The antibody Fv considered here covers a largely helical surface of a DUF721 domain-containing protein from Flavobacteriia. Charged side chains lie beside a hydrophobic patch on this surface, and a neighbouring strand exposes its backbone.

Target sequence: MSEWDERKRSGNAQPMKELVDKLMSAYQLQGKMTEMEVLSKWEEMMGKAVATRTTHLQIRMGVLILRLNSSVMRDELAHGKQIIIERVNQTAGKQIIHDVWFE

Starting Fv: VH: EVQLVQSGAEVKKPGASVKVSCKASGYRITSGPVHWVRQAPGQGLEWIGGILALLDEIKYRQKFQGRVTMTADTSTSTVYMELSSLRSEDTAVYYCARPLIVRGSNTASQAFAVWGQGTLVTVSS VL: DVQVTQSPSSLSASVGDRVTITCRSSQSLLDSDGKNKLSWYLHKPGKAPQLLIYEASNRESGVPDRFSGSGSGTDFTLTISSLQPEDFATYYCMQSLQSPYTFGQGTKVEIK

A model of the two together, with the target as the first chain:
Amino acid sequence: MSEWDERKRSGNAQPMKELVDKLMSAYQLQGKMTEMEVLSKWEEMMGKAVATRTTHLQIRMGVLILRLNSSVMRDELAHGKQIIIERVNQTAGKQIIHDVWFE
Amino acid sequence: EVQLVQSGAEVKKPGASVKVSCKASGYRITSGPVHWVRQAPGQGLEWIGGILALLDEIKYRQKFQGRVTMTADTSTSTVYMELSSLRSEDTAVYYCARPLIVRGSNTASQAFAVWGQGTLVTVSS
Amino acid sequence: DVQVTQSPSSLSASVGDRVTITCRSSQSLLDSDGKNKLSWYLHKPGKAPQLLIYEASNRESGVPDRFSGSGSGTDFTLTISSLQPEDFATYYCMQSLQSPYTFGQGTKVEIK
Repeated sequence: MSEWDERKRSGNAQPMKELVDKLMSAYQLQGKMTEMEVLSKWEEMMGKAVATRTTHLQIRMGVLILRLNSSVMRDELAHGKQIIIERVNQTAGKQIIHDVWFE
Repeated sequence: EVQLVQSGAEVKKPGASVKVSCKASGYRITSGPVHWVRQAPGQGLEWIGGILALLDEIKYRQKFQGRVTMTADTSTSTVYMELSSLRSEDTAVYYCARPLIVRGSNTASQAFAVWGQGTLVTVSS
Repeated sequence: DVQVTQSPSSLSASVGDRVTITCRSSQSLLDSDGKNKLSWYLHKPGKAPQLLIYEASNRESGVPDRFSGSGSGTDFTLTISSLQPEDFATYYCMQSLQSPYTFGQGTKVEIK
């Protein structure tokens, strides 16, 4: 009980909030670095044909945003969304995307 | 207009193999999804498997696993289905089919919108 | 595996009749994208199957307005509002929620 009082109400509250803010920032940075590492393996995941036609690749809010410079390939890849999701998440070792959006 | 043109009818003996071709015409189809469905005499439709060559993905119905091989030749816009160790119950009309392709859409349907004309395979002694 | 069962197995009808065919799935066909992964086909001897309805209720391009699909989850219905001479055929539902894709056993619509 007395050790509980030693945390001093105002002083401990300020450092605790600052620590929580720093941990949240670090988690966000780690998330972005994981995404970048996974997407650097895009050709391994999807093959050369898809990779050479990919013009934009980004993860935002759990969605893989994908732009291709071939409208035929884009329309055919729409049938492979689940495969893409599985490959990206397996490469990440965890669930980092739940959908694919073709720009 | 999209068309799928299949190879001609085949008569085979039990234990042999058959390879049916499915060629796309009418627009550029290179490595998109193609499925195979069969109908034996007096029976309903049966899905055999599908191939999405663009991603090197193939799925077979388990009863055909080990006897069926699906391949694609994107240079000729042709998909093949080979069925080995043929039995009399493999006598059927074999169809290739493509799912609905919606241009520019972010959604896909696996409803089979385009069908080949069918290939009769007869397995008899 | 997901099984789909059609009812009835066959029926007799006259030109102009309203026809309903049901398809029941062993599990819900409603996918995470909010779409029911059920399609309906028409099949005549000597011809390839023809897609009528996709995602339970969407009519394929070129399919006449007399064909409609309804239902969600496990219970689905194909309705032909006024049967035409070219509609005498066998009808199939198919689930495509998960592999292996499976068809109903078929419903043969015959002229009375």

All structures and binding effects described here are computed, and would have to be confirmed by experiment. Numbering is sequential along each chain; antibody residues are marked VH or VL, and unmarked residues belong to the target.

In the starting design, VH Leu54 and VH Leu55 of CDR-H2 cover the patch formed by Met46, Val50, Met73, Leu77 and Ile83. CDR-H3 follows the helical stretch from Arg74 to Lys81 and reaches the strand at Trp101 and Phe102. Each candidate is made from, and compared with, the baseline, meaning the best design so far.

## Candidate 1

VH P33A + Q110L is predicted to bind far more weakly than the starting design. Both original residues meet His79, VH Pro33 with its ring and VH Gln110 through a hydrogen bond. The variant cannot be placed reliably on the target, and the effects of shrinking one side chain and removing the other's amide cannot be separated.

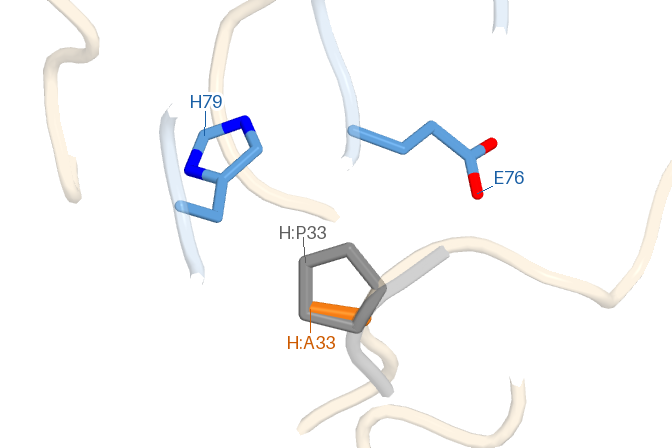
VH P33A beside Glu76 and His79, with the old side chain gray, the new one orange and target residues blue. Dashes in these pictures mark polar contacts in a single prediction; a bond that most other predictions lack is treated as absent in the text.

## Candidate 2

With VH E57Y, predicted affinity increases. This CDR-H2 position gives up a salt bridge to Arg87 but stays against Ile83, suggesting that an aromatic ring suits the edge of the hydrophobic patch better than a carboxylate. VH Ile101 also gains packing against Asp75, and VH Gln110 against His79. The candidate becomes the baseline.

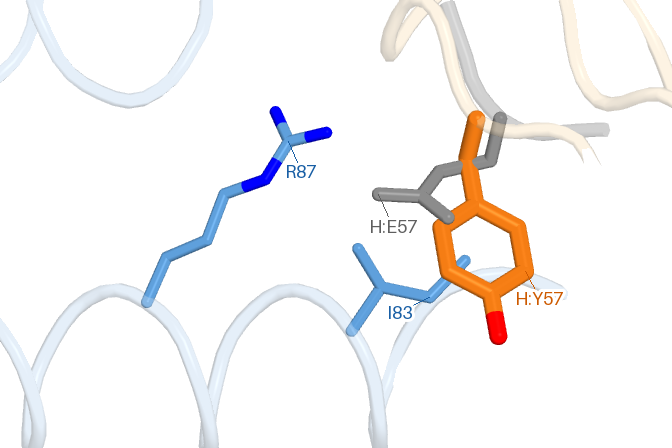
VH E57Y with Ile83 and Arg87.

## Candidate 3

VH N106S is predicted to destabilize the complex severely. In CDR-H3, the asparagine lies against Trp101 and Phe102, hydrogen-bonds to the Phe102 backbone and engages Lys81 through its own backbone. No dependable binding geometry emerges with serine, which is probably too short to replace the amide at the strand.

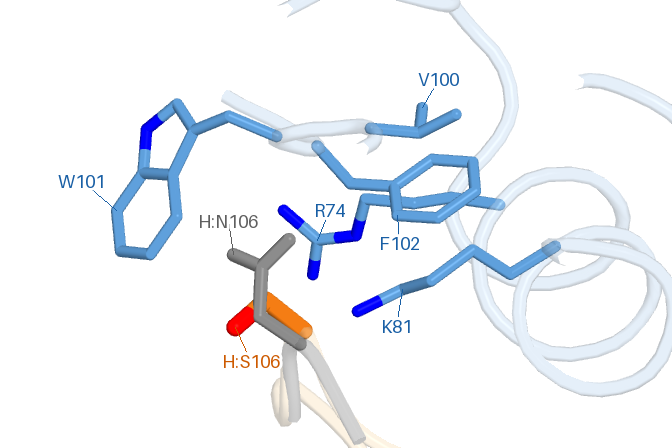
VH N106S near Lys81, Trp101 and Phe102.

## Candidate 4

VH P33F + VL D33Y is predicted to bind more tightly. The CDR-H1 phenylalanine keeps the His79 contact and extends to Ile83. In CDR-L1, tyrosine hydrogen-bonds to Lys81 and Asp99, where aspartate had no lasting partner. CDR-H3 adjusts too: VH Asn106 adds a hydrogen bond to Lys81, and the VH Ser109 backbone bonds to His79 as VH Gln110 ceases to. Either replacement could account for the gain, and both are carried forward.

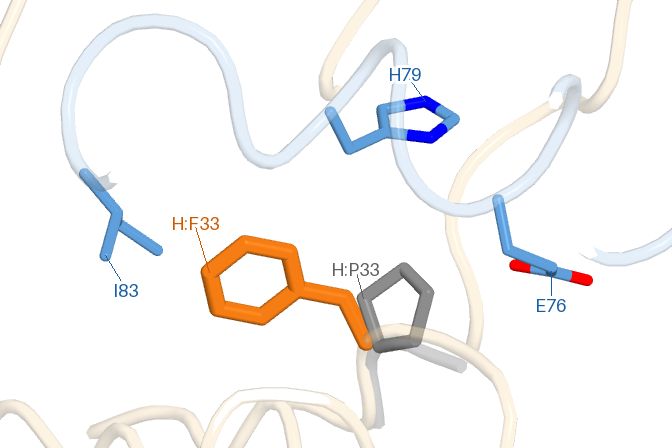
VH P33F with Glu76, His79 and Ile83.

## Candidate 5

For VH S31N + R103N + S105N + N106E, predicted affinity decreases sharply. VH Asn105 takes over the contacts with Trp101 and Phe102, but VH Glu106 disengages, and hydrogen bonds to Arg74 and Lys81 disappear. VH Asn103 only grazes Asp75, and VH Asn31 loses a faint contact with Glu76. In this combination, an asparagine one position earlier appears to be no substitute for the original arrangement.

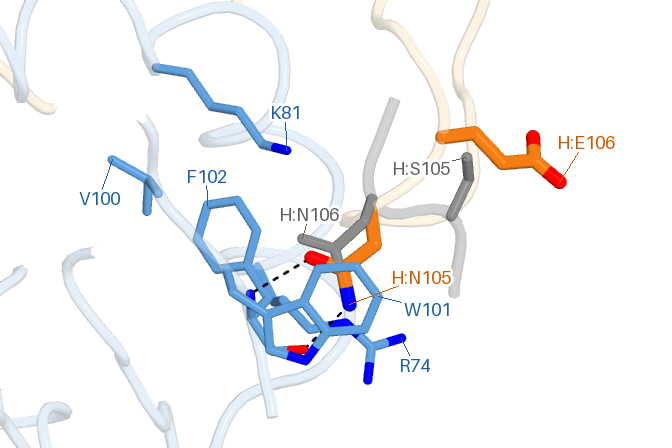
VH S105N + N106E near Arg74, Lys81, Trp101 and Phe102.

## Candidate 6

VH S31G + L100I + V102K + A108Y is predicted to bind better. VH Tyr108 adds Lys81 to the alanine's contacts with Ala78 and His79, while VH Ile100 preserves the backbone bond to His79. VH Lys102 brushes Arg74 and Asp75, VH Gly31 has no persistent partner, and VH Leu54 leaves Val50. The whole set enters the baseline, although no single replacement can be credited.

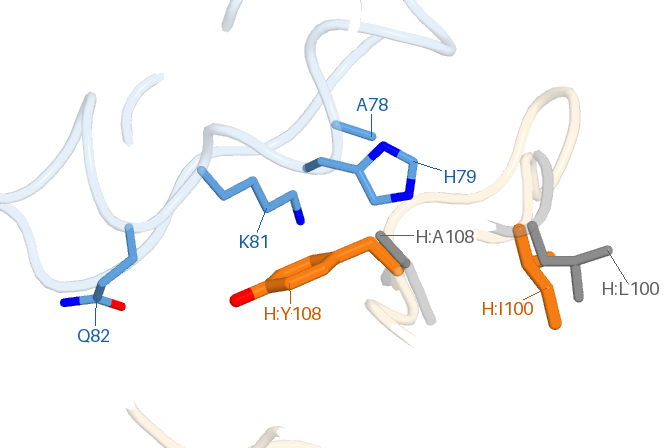
VH A108Y + L100I with Ala78, His79 and Lys81.

## Candidate 7

VH Y57D + N106S + Q110S + A113G is predicted to bind much worse, and its position on the target is uncertain. The replacements shorten side chains that met Ile83, the strand and His79; only VH Ala113 had no regular contact. VH N106S, already damaging alone, may be sufficient explanation.

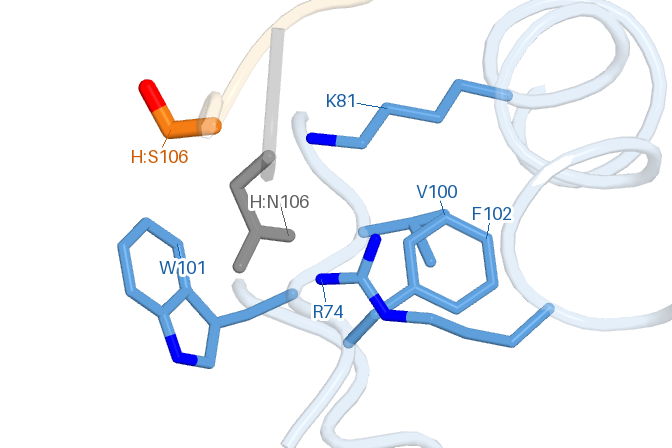
VH N106S, overlaid on the baseline pose, near Lys81, Trp101 and Phe102.

## Candidate 8

VH L55Y + G104Q is predicted to destabilize the complex greatly, leaving no trustworthy model of the interface. VH Leu55 nestles among Met46, Leu77 and Ile83, while the VH Gly104 backbone bonds to Arg74 and Asp75. Added bulk could plausibly obstruct either close approach.

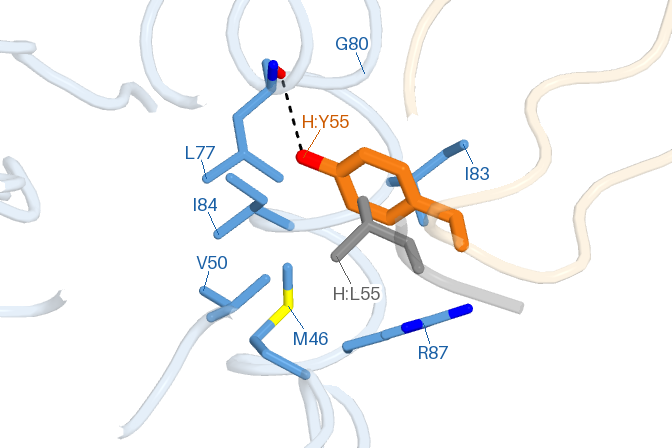
VH L55Y among Met46, Leu77, Ile83 and Arg87.

## Candidate 9

Predicted affinity decreases with VH R98Y. At the base of CDR-H3, the salt bridge to Glu76 becomes a hydrogen bond, and the loop loses some packing against Asp75 and His79. A neutral hydroxyl seems a poorer partner for this carboxylate than the positively charged arginine.

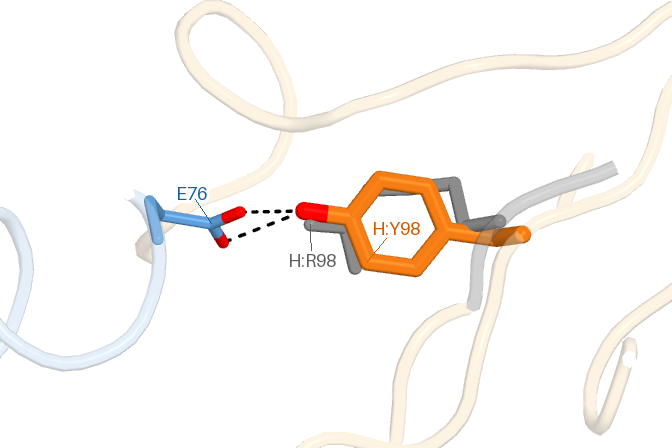
VH R98Y beside Glu76.

## Candidate 10

VH Y27F is predicted to bind more weakly. The CDR-H1 tyrosine only skims Val72 and Glu76, and phenylalanine maintains neither contact. CDR-H3 also loses interactions with Arg74, Asp75 and Lys81, so the hydroxyl may help indirectly to seat the loops.

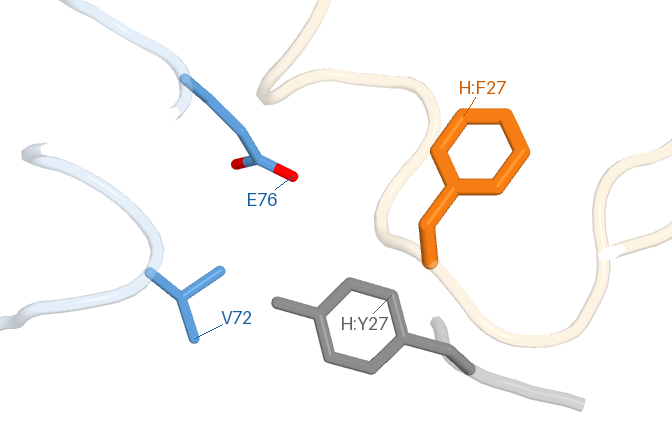
VH Y27F with Val72 and Glu76.

## Candidate 11

VH I100L + I101L + S105T + Y108F is predicted to bind worse. Each of these conservative CDR-H3 replacements retains its predecessor's partners. VH Gly104 loses its backbone bond to Arg74, but packing is gained elsewhere at Ile83 and Asp99, so the contacts offer no clear explanation.

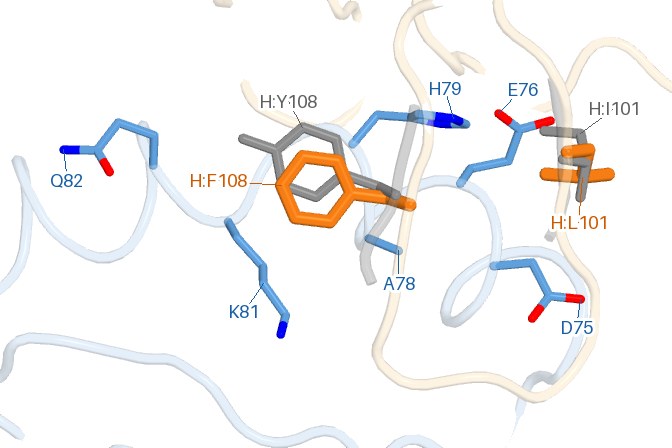
VH Y108F + I101L near Asp75, Ala78, His79 and Lys81.

## Candidate 12

With VH Y57M + G104A, predicted affinity decreases steeply. Methionine still meets Ile83, whereas VH Ala104 loses the glycine's backbone bonds to Arg74 and Asp75. VH Ser105 releases Arg74 and VH Asn106 leaves Trp101, and new contacts, including a salt bridge from VH Arg103 to Asp75, do not compensate. The pattern suggests that even a methyl group disturbs this part of the loop, although the methionine may contribute.

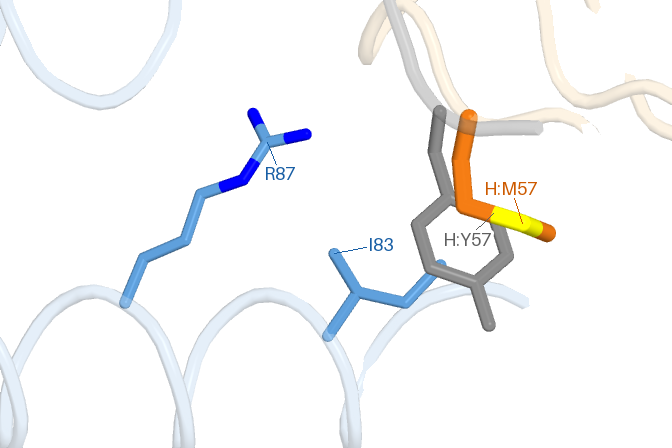
VH Y57M with Ile83 and Arg87.

## Candidate 13

VH S109R is predicted to destabilize the complex. The backbone bond to His79 survives, but the long side chain finds no new partner. VH Tyr108 withdraws from Ala78 and Lys81, and VH Ile101 from Asp75, perhaps because CDR-H3 shifts to accommodate the arginine.

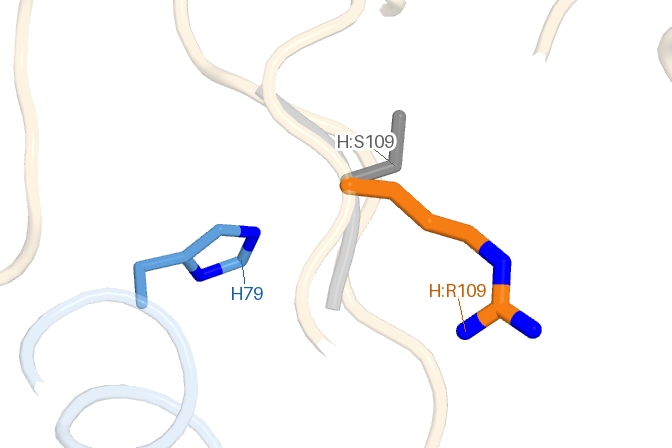
VH S109R beside His79.

## Candidate 14

VH L52Y is predicted to bind far more weakly. Where the CDR-H2 leucine made only glancing contact, tyrosine presses against His79, Gly80 and Ile83 and hydrogen-bonds to the backbones of Glu76 and Gly80. However, VH Phe33 leaves His79, VH Leu54 leaves Met73, and the Glu76 salt bridge passes from VH Arg98 to VH Arg28. The larger ring apparently makes its contacts at its neighbours' expense.

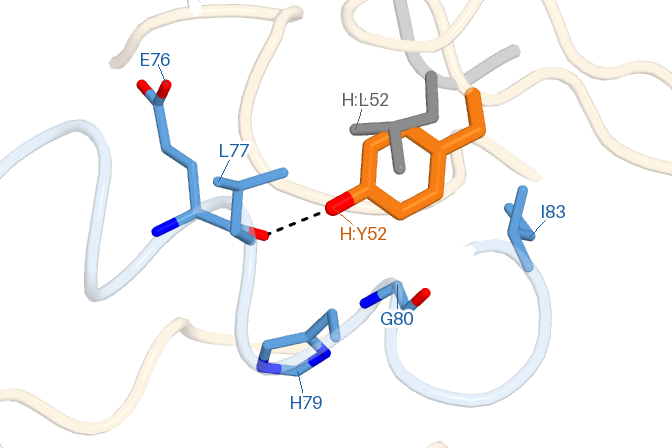
VH L52Y among Glu76, His79, Gly80 and Ile83.

## Candidate 15

VH Y27L + R103D brings a large decrease in predicted affinity. The light contacts of VH Tyr27 with Val72 and Glu76 vanish, as do the packing of VH Arg103 against Asp75 and the VH Ser105 bond to Arg74. Repulsion between the new aspartate and Asp75 is plausible, but replacing VH Tyr27 was already unfavorable alone.

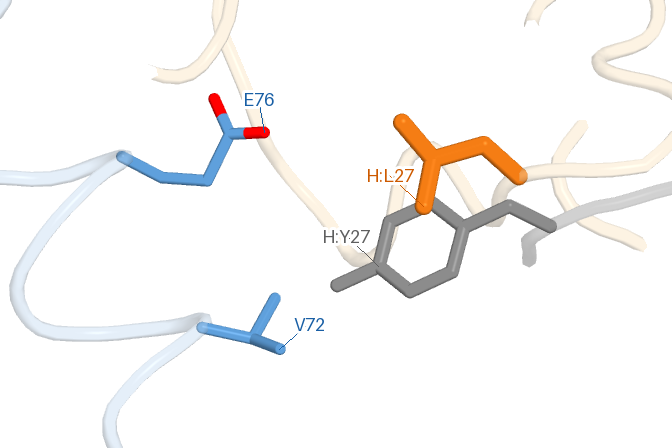
VH Y27L with Val72 and Glu76.

## Candidate 16

VH Y108A leaves predicted affinity essentially unchanged, and the baseline keeps its tyrosine. Alanine still touches Ala78 and His79 but misses Lys81. Other CDR-H3 contacts with Asp75 and His79 lapse, while VH Ile29 gains Val72 and Met73. The ring thus seems dispensable, and is unlikely to explain candidate 6 by itself.

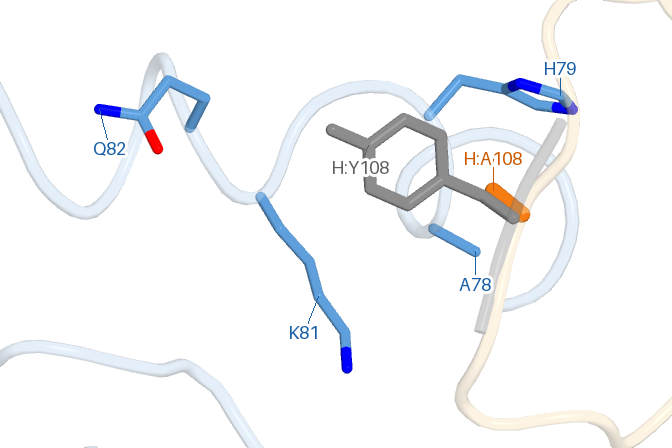
VH Y108A near Ala78, His79 and Lys81.

## Candidate 17

VH P99V + VH N106S + VH A113G + VL Y33N is predicted to bind much worse, with no credible bound arrangement. In the baseline, VH Pro99 rests against His79, and VL Tyr33 links Lys81 and Asp99, which a shorter asparagine may not reach. The presence of VH N106S prevents any separate judgment of the other replacements.

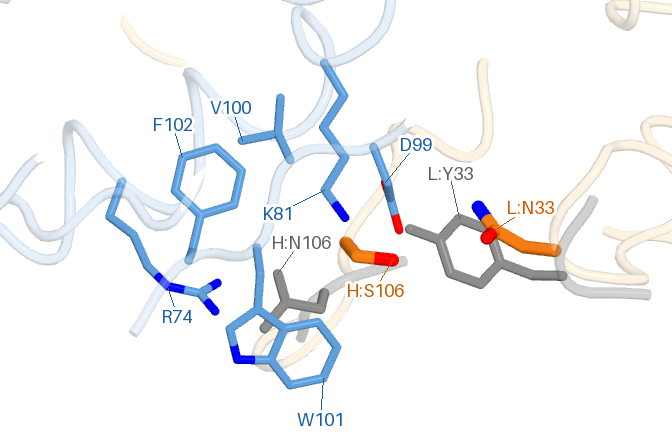
VH N106S + VL Y33N, overlaid on the baseline pose, near Lys81, Asp99, Trp101 and Phe102.

## Candidate 18

VH R98H + VL Y33M is predicted to destabilize the complex strongly. Histidine, shorter and mostly uncharged, loses the Glu76 salt bridge. Methionine touches Asp99 but lacks the tyrosine's hydrogen bonds to it and to Lys81. Contacts around His79 also thin out, though VL Ser32 gains a bond to the backbone of the target's His98. Both polar losses probably contribute.

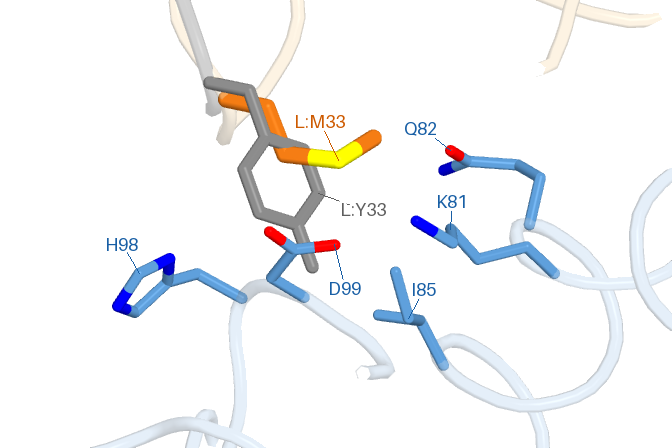
VL Y33M, with the baseline overlaid on the new pose, near target residues Lys81, His98 and Asp99.

## The resulting design

Candidate 6 is the best overall and is predicted to bind far more tightly than the starting design. It carries VH S31G + P33F + E57Y + L100I + V102K + A108Y, together with VL D33Y.

Final Fv: VH: EVQLVQSGAEVKKPGASVKVSCKASGYRITGGFVHWVRQAPGQGLEWIGGILALLDYIKYRQKFQGRVTMTADTSTSTVYMELSSLRSEDTAVYYCARPIIKRGSNTYSQAFAVWGQGTLVTVSS VL: DVQVTQSPSSLSASVGDRVTITCRSSQSLLDSYGKNKLSWYLHKPGKAPQLLIYEASNRESGVPDRFSGSGSGTDFTLTISSLQPEDFATYYCMQSLQSPYTFGQGTKVEIK

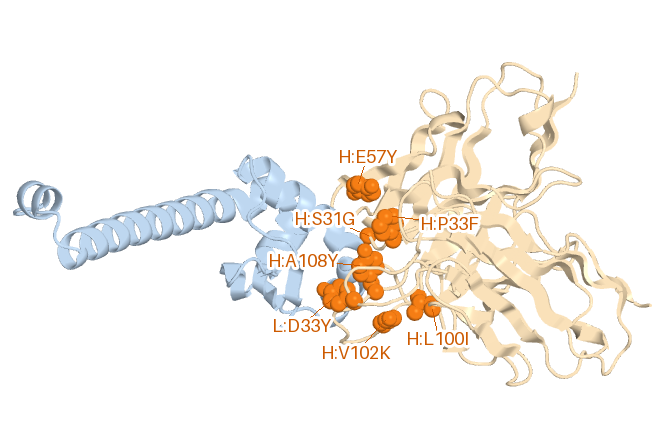
The final complex, with the target pale blue, the Fv pale orange and side chains that differ from the start as orange spheres.

The predictions favor a CDR-H3 whose backbone hydrogen-bonds to Arg74, Asp75 and His79, with asparagine at VH 106 to engage the strand and arginine at VH 98 to pair with Glu76. Single replacements also support tyrosine at VH 57 against Ile83, tyrosine at VH 27 on the periphery, and leucine over tyrosine at VH 52. Less certainly, because they were changed only in combination, the preferred residues include glycine at VH 104, leucine at VH 55 in the hydrophobic patch, phenylalanine at VH 33 against His79, and tyrosine at VL 33 to bond with Lys81 and Asp99. VH 108 accepts alanine or tyrosine.

The same predictions argue against shortening VH Asn106, removing the charge of VH Arg98, and adding bulk at VH 52, VH 109 or, probably, VH 104. On this surface, a larger side chain appears useful only if the surrounding loops can keep their main contacts.